Biochemist: The target is CTP synthase (glutamine hydrolyzing) from Acidobacteriota.

Target sequence: MKELWLLGDRDVRFMTHRALDAVIAQMPGNIRARWVGTDSREVARSADADGVWVVPGTPYRDNEAVYRAIERARVAGQPFLGTCGGFQYAVVEFARHVAGISDAAHAESEPDALKAVISQLPCSLVGQKRTIAVTPGTRLHRICGAAPFVGFHWCNFGVSPSFVDRLTEHGLVVSARADDAGVEAVELPGHPFYLATLFQPQVGSLDGEPLHPIIAEFVAAI

Starting minibinder: NLPSEFLRAASELRRAVDDLMHDAQFRLDEEGDPEAEEILEILRALQTVIFQASIAMREILEAQ

Predicted structure:
């Protein structure tokens, strides 16, 4: 039995969280997937899980616990998926700890920070769809193929264009792009499975669609 | 610093609007409430104004 954590603060009002409940119901029999609240004391032991998915819904009740869980997953080679807020927090964690931007900020929690690596998008993507273009030669390309696909968003923040070069110089790979947000997915190629997307692949599960290929491949890597 | 004060205040307002949008979306999706659809349209319009003002204010802050 493999343990998968959905790290986030479940709220049934969020359609994206209802979609995550549908994903849990679609897990193969060898996977035990469960919600873990960000303010739970057990988050300190997140490395004991077989995989960690940092799910949408920011700000988290305990933002620092989320950053620490992401760091543990990155350093230990633990299979990691980040979506929406999980993508945003993964980029901030990488910026701080790998790219040497120790005061890298998320503009949602620090709205007037000058080093907002995660900054306000050029337009709101709350409830919005965009066509996602996948970068050849990446893990995401192997998962999804070459054809563009539709990505669902519920966000106002993404990767600031002015920090992309610094992030990629330190080994963060941009594996998808779209209009408006620009960077839509990032990955670490030396890690067993580290992928984060701004778009939210789980939403089709709410309509009874099979697990999105990104989620299926993440689960296979656990 | 007035741009900074605005950005902090706007962030709080945007968060409140987003919370109300989640509530309205839930009522629309799960209860079929037509009032929620009208409220959601109003909240989207307000979010757009807050969003545009915040972009402009950040540009002022970054030019300092």
């Amino acid at each position: 039995m493999k343990e998968l954590w959905l790290l986030g603060d479940r709220d049934v009002r969020f359609m994206t969280h209802r979609a995550l409940d549908a994903v849990i119901a679609q897990m193969p029999g060898n996977i035990r997937a469960r919600w873990v609240g960000t303010d739970s004391r057990e988050v300190a032991r997140s490395a004991d899980a077989d995989g960690v998915w940092v799910v949408p819904g920011t700000p988290y009740r305990d933002n620092e616990a989320v950053y620490r869980a992401i760091e543990r997953a990155r350093v230990a080679g633990q299979p990691f998926l980040g979506t929406c807020g999980g993508f945003q927090y993964a980029v901030v964690e990488f910026a701080r700890h790998v790219a040497g931007i120790s005061d890298a900020a998320h503009a949602e929690s620090e709205p007037d920070a000058l080093k907002a690596v995660i900054s306000q998008l050029p337009c709101s993507l709350v409830g919005q769809k965009r066509t996602i273009a996948v970068t050849p030669g990446t893990r995401l390309h192997r998962i999804c193929g070459a054809a563009p696909f539709v990505g669902f968003h519920w966000c106002n923040f993404g990767v600031s264009p002015s920090f992309v070069d610094r992030l990629t110089e330190h080994g963060l790979v941009v594996s998808a792009r779209a209009d408006d947000a620009g960077v839509e997915a990032v990955e670490l190629p030396g890690h067993p499975f580290y992928l984060a997307t701004l778009f939210q692949p789980q939403v089709g599960s709410l309509d009874g669609e099979p697990l999105h290929p990104i989620i299926a491949e993440f689960v296979a890597a656990i | 610093n007035l741009p900074s004060e605005f950005l902090r205040a706007a962030s709080e307002l945007r968060r409140a609007v987003d919370d109300l949008m989640h509530d309205a979306q839930f009522r629309l999706d799960e209860e079929g409430d037509p009032e929620a659809e009208e409220i959601l349209e109003i909240l989207r319009a307000l979010q757009t104004v807050i969003f545009q003002a915040s972009i402009a204010m950040r540009e002022i802050l970054e030019a300092q």

Structural biologist: Every structure and binding effect here is computed, not measured.

Biochemist: Do the binder mutations arginine 14 to glutamate, histidine 22 to glutamate and glutamine 47 to asparagine compromise binding?

Structural biologist: Yes, severely, the prediction says. Position 14 loses its salt bridge to target Glu108, and Glu22 still hydrogen-bonds to target Trp154 but stops packing against it. Position 47 hardly made contact anyway. Added negative charge may hurt, though these mutations can't be judged separately.

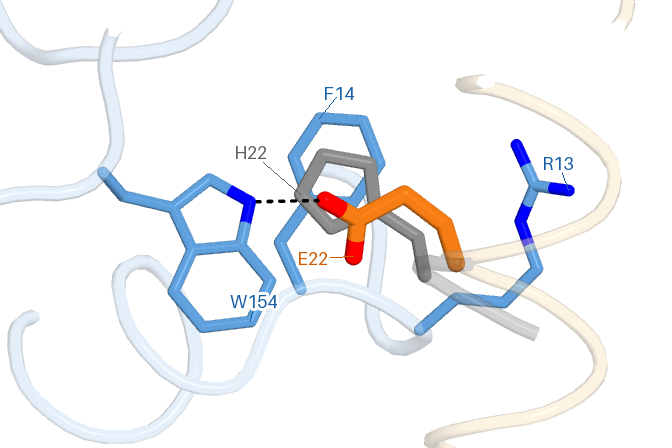
Histidine 22 to glutamate near target Arg13, Phe14 and Trp154, with the old side chain gray, the new orange and the target's residues blue. Throughout, dashed lines are the polar contacts of just the one model drawn; the text counts only contacts that most of the models share.

Biochemist: Good or bad for binding: leucine 7 to isoleucine, glutamate 30 to glutamine and phenylalanine 51 to isoleucine?

Structural biologist: Neither, as modelled, so the start remains the running best. Ile7 keeps leucine's contacts, Gln30 gives up a salt bridge to target Arg18, and Ile51 covers less of the target's Gln120–Ser124 stretch. A new bridge from binder Asp23 to target Arg13 may compensate.

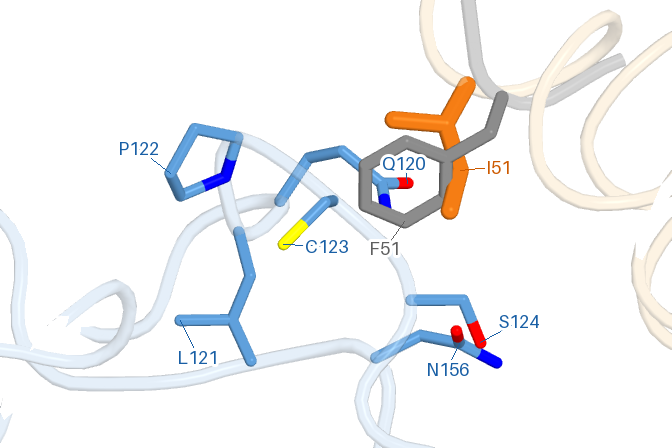
Phenylalanine 51 to isoleucine beside target Gln120, Cys123 and Ser124.

Biochemist: Would phenylalanine 26 to leucine, phenylalanine 51 to tyrosine and leucine 61 to glutamate bind better or worse than the running best?

Structural biologist: Far worse, by prediction. No reliable pose emerges, so I can't describe new contacts. Leu61 lay against target Asp112, which might repel a glutamate.

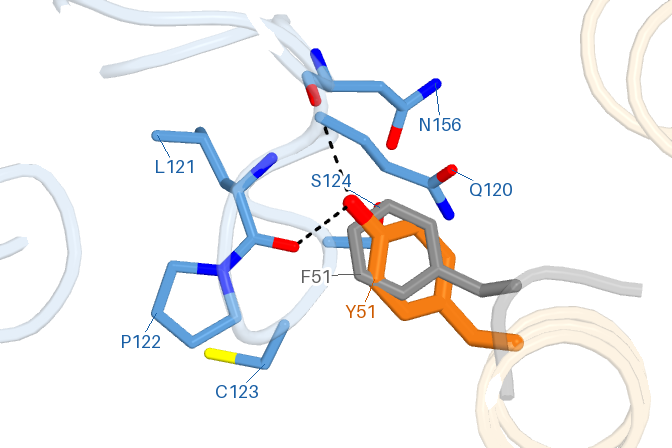
Phenylalanine 51 to tyrosine, with target Gln120 through Ser124 and Asn156.

Biochemist: Do histidine 22 to glutamine, aspartate 29 to proline and arginine 58 to glutamine favour or disfavour binding?

Structural biologist: They strongly disfavour predicted binding. Position 22 lets go of target Trp154, position 29 loses its salt bridge to target Arg18, and position 58 its hydrogen bonds to the target backbone. Proline may also distort the first helix.

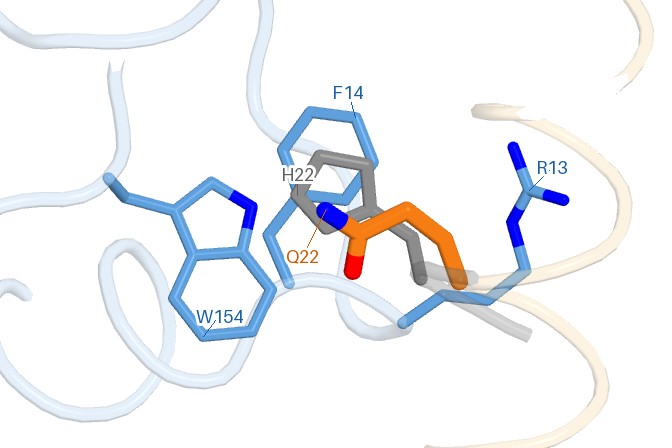
Histidine 22 to glutamine near target Phe14 and Trp154.

Biochemist: With arginine 14 to tyrosine, glutamate 30 to lysine and glutamate 62 to lysine, would the binder hold more firmly?

Structural biologist: No, less firmly in the model. Tyr14 trades the bridge to target Glu108 for a hydrogen bond to target Asn156, and position 62 stays out of contact. Lys30 puts positive charge beside target Arg18, plausibly turning attraction into repulsion.

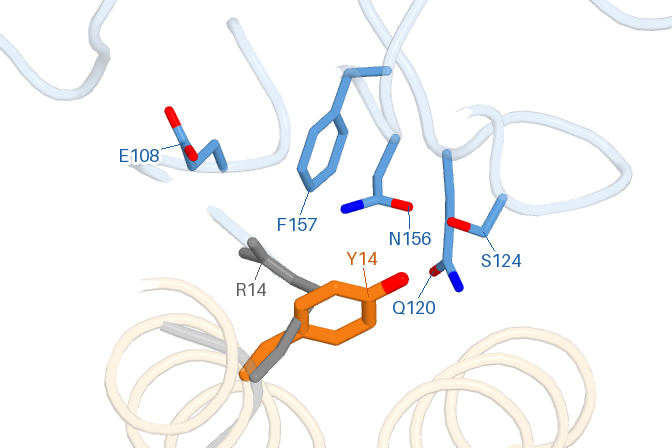
Arginine 14 to tyrosine near target Glu108, Asn156 and Phe157.

Biochemist: Up, down or flat: phenylalanine 26 to leucine, arginine 58 to glutamine and glutamate 62 to phenylalanine?

Structural biologist: Predicted binding goes sharply down. Leu26 misses target Val12, and Gln58 again loses the backbone hydrogen bonds. Phe62 settles on target Asp112 through Leu114, but binder Leu7 and Ser11 lose their packing on that loop, so Phe62 may be displacing them.

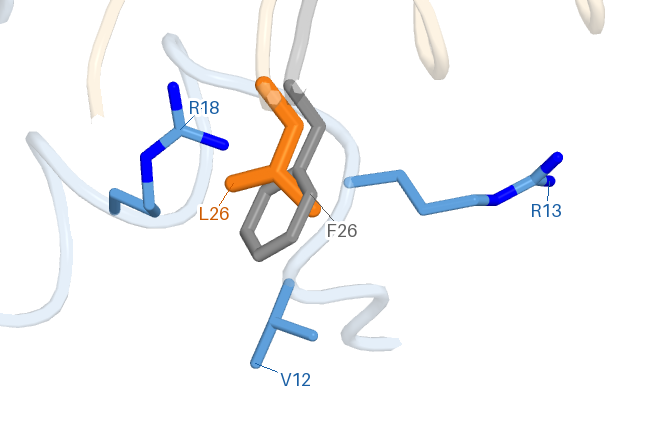
Phenylalanine 26 to leucine beside target Val12, Arg13 and Arg18.

Biochemist: Tell me if arginine 14 to glutamine, aspartate 18 to phenylalanine and glutamine 52 to arginine compromise binding.

Structural biologist: They don't; they strengthen predicted binding, and this mutant becomes the running best. Gln14 gives up the bridge to target Glu108, and Arg52 makes no lasting contact. Phe18 exchanges a hydrogen bond to target Trp154 for packing on target Val126. Covering that hydrophobic side chain could explain the gain, though Phe18 isn't tried alone.

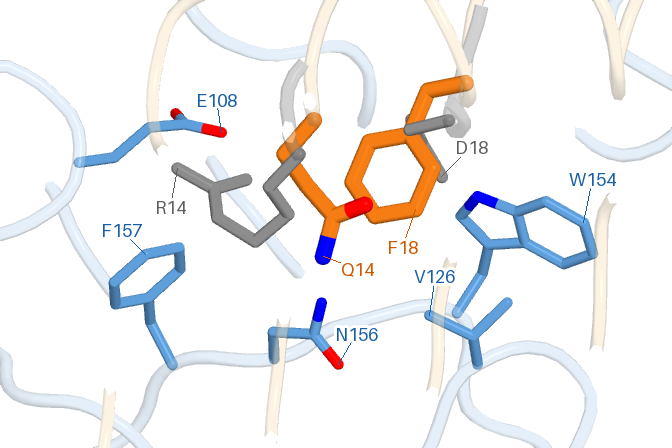
Aspartate 18 to phenylalanine and arginine 14 to glutamine, with target Glu108, Val126, Trp154 and Asn156.

Biochemist: Good or bad: leucine 7 to phenylalanine, aspartate 29 to tryptophan and phenylalanine 51 to arginine?

Structural biologist: Very bad, by prediction, with no trustworthy pose. Tryptophan can't replace the salt bridge to target Arg18, and arginine brings charge where Phe51 lay across target Leu121, Pro122 and Cys123. Either could matter, as could the bulkier Phe7.

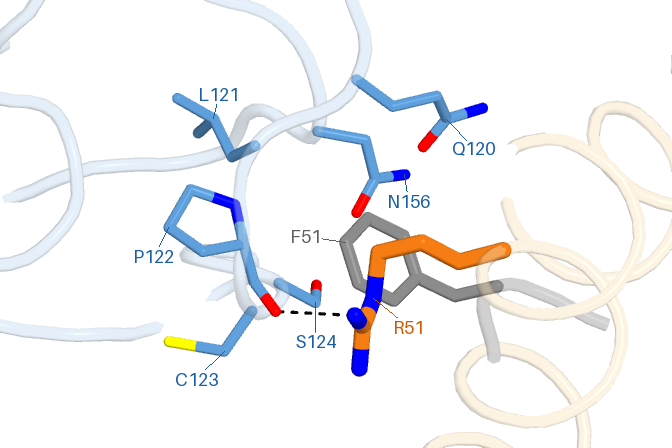
Phenylalanine 51 to arginine, with target Gln120 through Ser124.

Biochemist: Better or worse than the running best: aspartate 19 to tyrosine, histidine 22 to valine and glutamine 47 to tyrosine?

Structural biologist: Much worse, as computed. Tyr19 rests on target Phe14 instead of pairing with target Arg13, Val22 misses target Trp154, and Tyr47 hydrogen-bonds to target Asn156 but no longer to Ser124. Binder Asp29 also loses target Arg18, suggesting that end of the helix loosens.

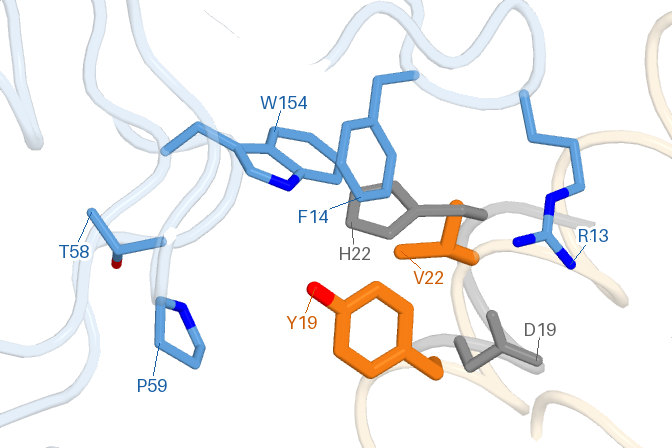
Histidine 22 to valine and aspartate 19 to tyrosine near target Arg13, Phe14 and Trp154.

Biochemist: Comment on serine 11 to arginine, glutamine 47 to lysine and phenylalanine 51 to tyrosine.

Structural biologist: They heavily disfavour modelled binding, and the pose is too uncertain to read. Ser11 hydrogen-bonded to the backbone of target Glu108, where arginine may not fit. Both Tyr51 mutants fare badly, hinting that its hydroxyl is unwelcome, but each carries other mutations.

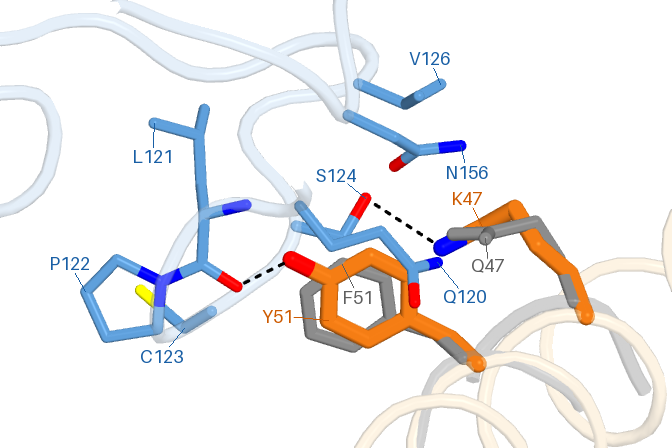
Phenylalanine 51 to tyrosine and glutamine 47 to lysine, with target Cys123, Ser124 and Asn156.

Biochemist: Would glutamate 30 to isoleucine, arginine 58 to alanine and leucine 61 to phenylalanine give a firmer hold?

Structural biologist: No, the expected hold is about the same, and the running best stands. Ile30 touches target Arg18 without a salt bridge, Phe61 keeps target Asp112 but not Leu114, and Ala58 leaves the interface. So Arg58's hydrogen bonds look dispensable, and losing them may not explain the earlier setbacks.

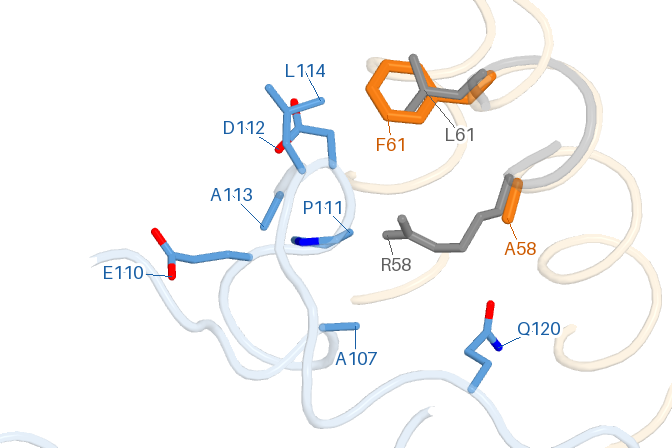
Arginine 58 to alanine and leucine 61 to phenylalanine near target Pro111 through Leu114.

Biochemist: Up, down or flat: phenylalanine 26 to tyrosine, glutamine 47 to methionine and phenylalanine 51 to leucine?

Structural biologist: Up, in the prediction, making this the running best. Tyr26 keeps target Arg13 but releases Val12. Met47 packs against target Ser124 and Asn156 where glutamine hydrogen-bonded, and Leu51 loses target Leu121 and Pro122. Elsewhere, binder Asp23, Gln25 and Arg44 gain target Arg13, Met15 and Gln128, respectively. Perhaps the two aliphatic side chains let the helices seat better.

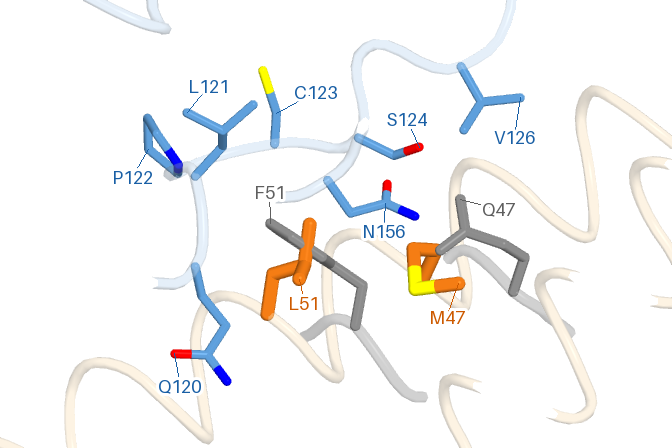
Phenylalanine 51 to leucine and glutamine 47 to methionine beside target Gln120, Cys123, Ser124 and Asn156.

Biochemist: Is binding compromised by histidine 22 to asparagine, glutamate 30 to isoleucine and serine 54 to threonine?

Structural biologist: No, predicted binding is intact but unimproved, so none is kept. Asn22 preserves packing on target Phe14 and the hydrogen bond to target Trp154. Ile30 again replaces a salt bridge with packing, and Thr54 touches target Gln120 as serine did. New hydrogen bonds to Gln120 may offset losses elsewhere.

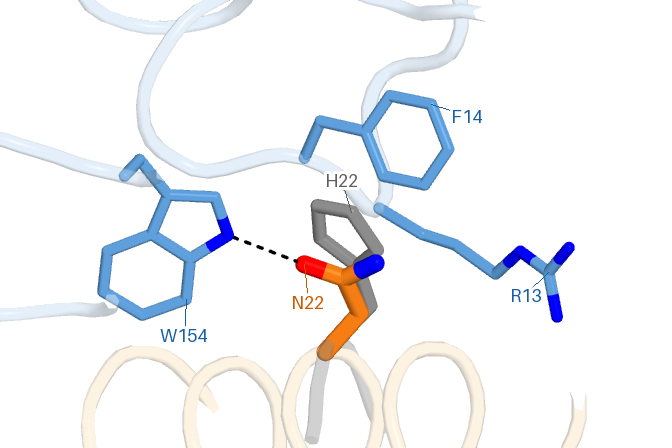
Histidine 22 to asparagine near target Phe14 and Trp154.

Biochemist: Good or bad: leucine 7 to phenylalanine, arginine 15 to isoleucine and arginine 44 to glutamate?

Structural biologist: Bad, as modelled. Phe7 keeps the same partners, but Ile15 loses target Pro59, and Glu44 loses target Gln128 and the hydrogen bond to target Val126's backbone. The arginines' reach may be what's missing.

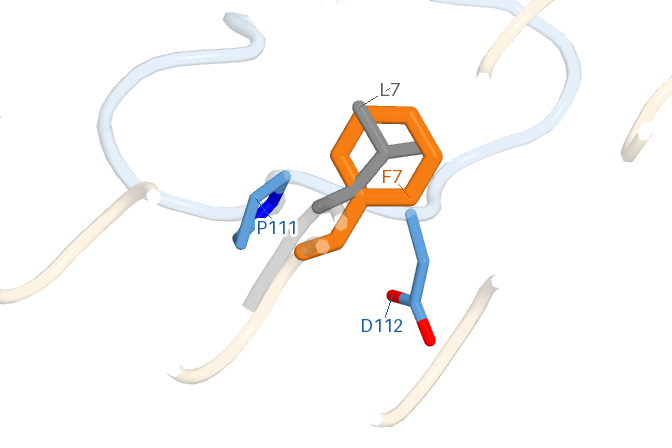
Leucine 7 to phenylalanine beside target Pro111 and Asp112.

Biochemist: Would aspartate 19 to leucine, arginine 58 to glutamine and glutamate 62 to glycine bind better or worse?

Structural biologist: About the same, by prediction, so the running best stays. Leu19 swaps the bridge to target Arg13 for packing on target Phe14, perhaps an even trade. Gln58 retains a hydrogen bond to target Pro111's backbone, and position 62 still only grazes the target.

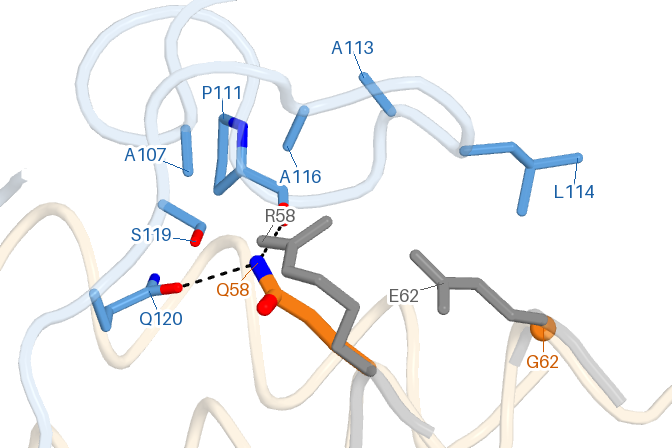
Arginine 58 to glutamine and glutamate 62 to glycine near target Pro111, Ala113 and Leu114.

Biochemist: Do serine 11 to alanine, glutamine 14 to arginine and glutamate 62 to glutamine favour or disfavour binding?

Structural biologist: Neither, in the model, and they aren't kept. Ala11 loses its hydrogen bond to target Glu108, Arg14 restores the salt bridge to that residue, and Gln62 hydrogen-bonds to target Leu114's backbone. These changes may cancel out.

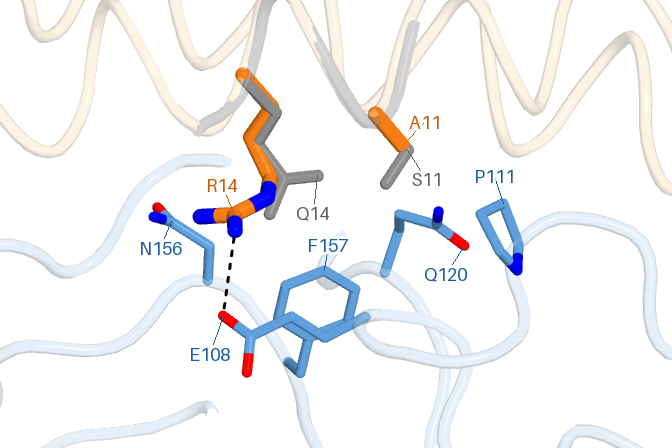
Glutamine 14 to arginine and serine 11 to alanine near target Glu108, Pro111 and Phe157.

Biochemist: Which design is best overall?

Structural biologist: The one carrying Gln14, Phe18, Tyr26, Met47, Leu51 and Arg52. Its modelled interface is confident, and it is predicted to bind far better than the start.

Final sequence: NLPSEFLRAASELQRAVFDLMHDAQYRLDEEGDPEAEEILEILRALMTVILRASIAMREILEAQ

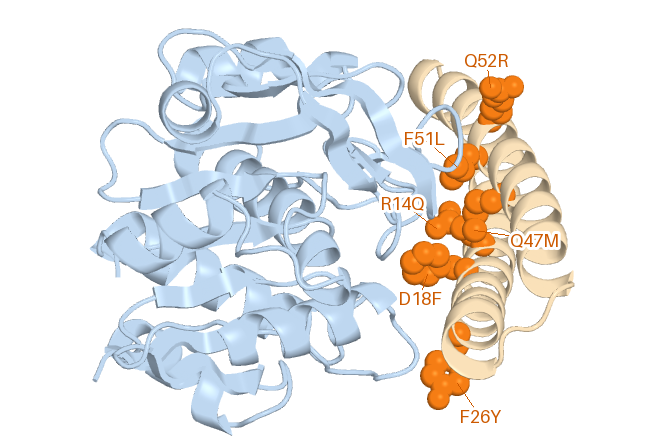
The final complex, target pale blue and binder pale orange, with side chains that differ from the start as orange spheres.

Biochemist: What does this target want from a binder?

Structural biologist: The predictions favour a hydrophobic centre: Phe18 against target Val126 and Trp154, with Met47 and Leu51 around target Ser124 and Asn156. They favour histidine or asparagine at 22 beside target Phe14 and Trp154, an aromatic ring at 26 against target Arg13, and Asp29 facing target Arg18. Leucine or isoleucine at 7 and a small residue at 11 suit target Pro111, while Arg15 and Arg44 seem worth keeping. Binder positions 19, 30 and 58 can give up their polar bonds.

The predictions argue against lysine at 30, proline at 29, leucine at 26, and tyrosine or arginine at 51. Since every mutation comes with others, each of these preferences is an inference.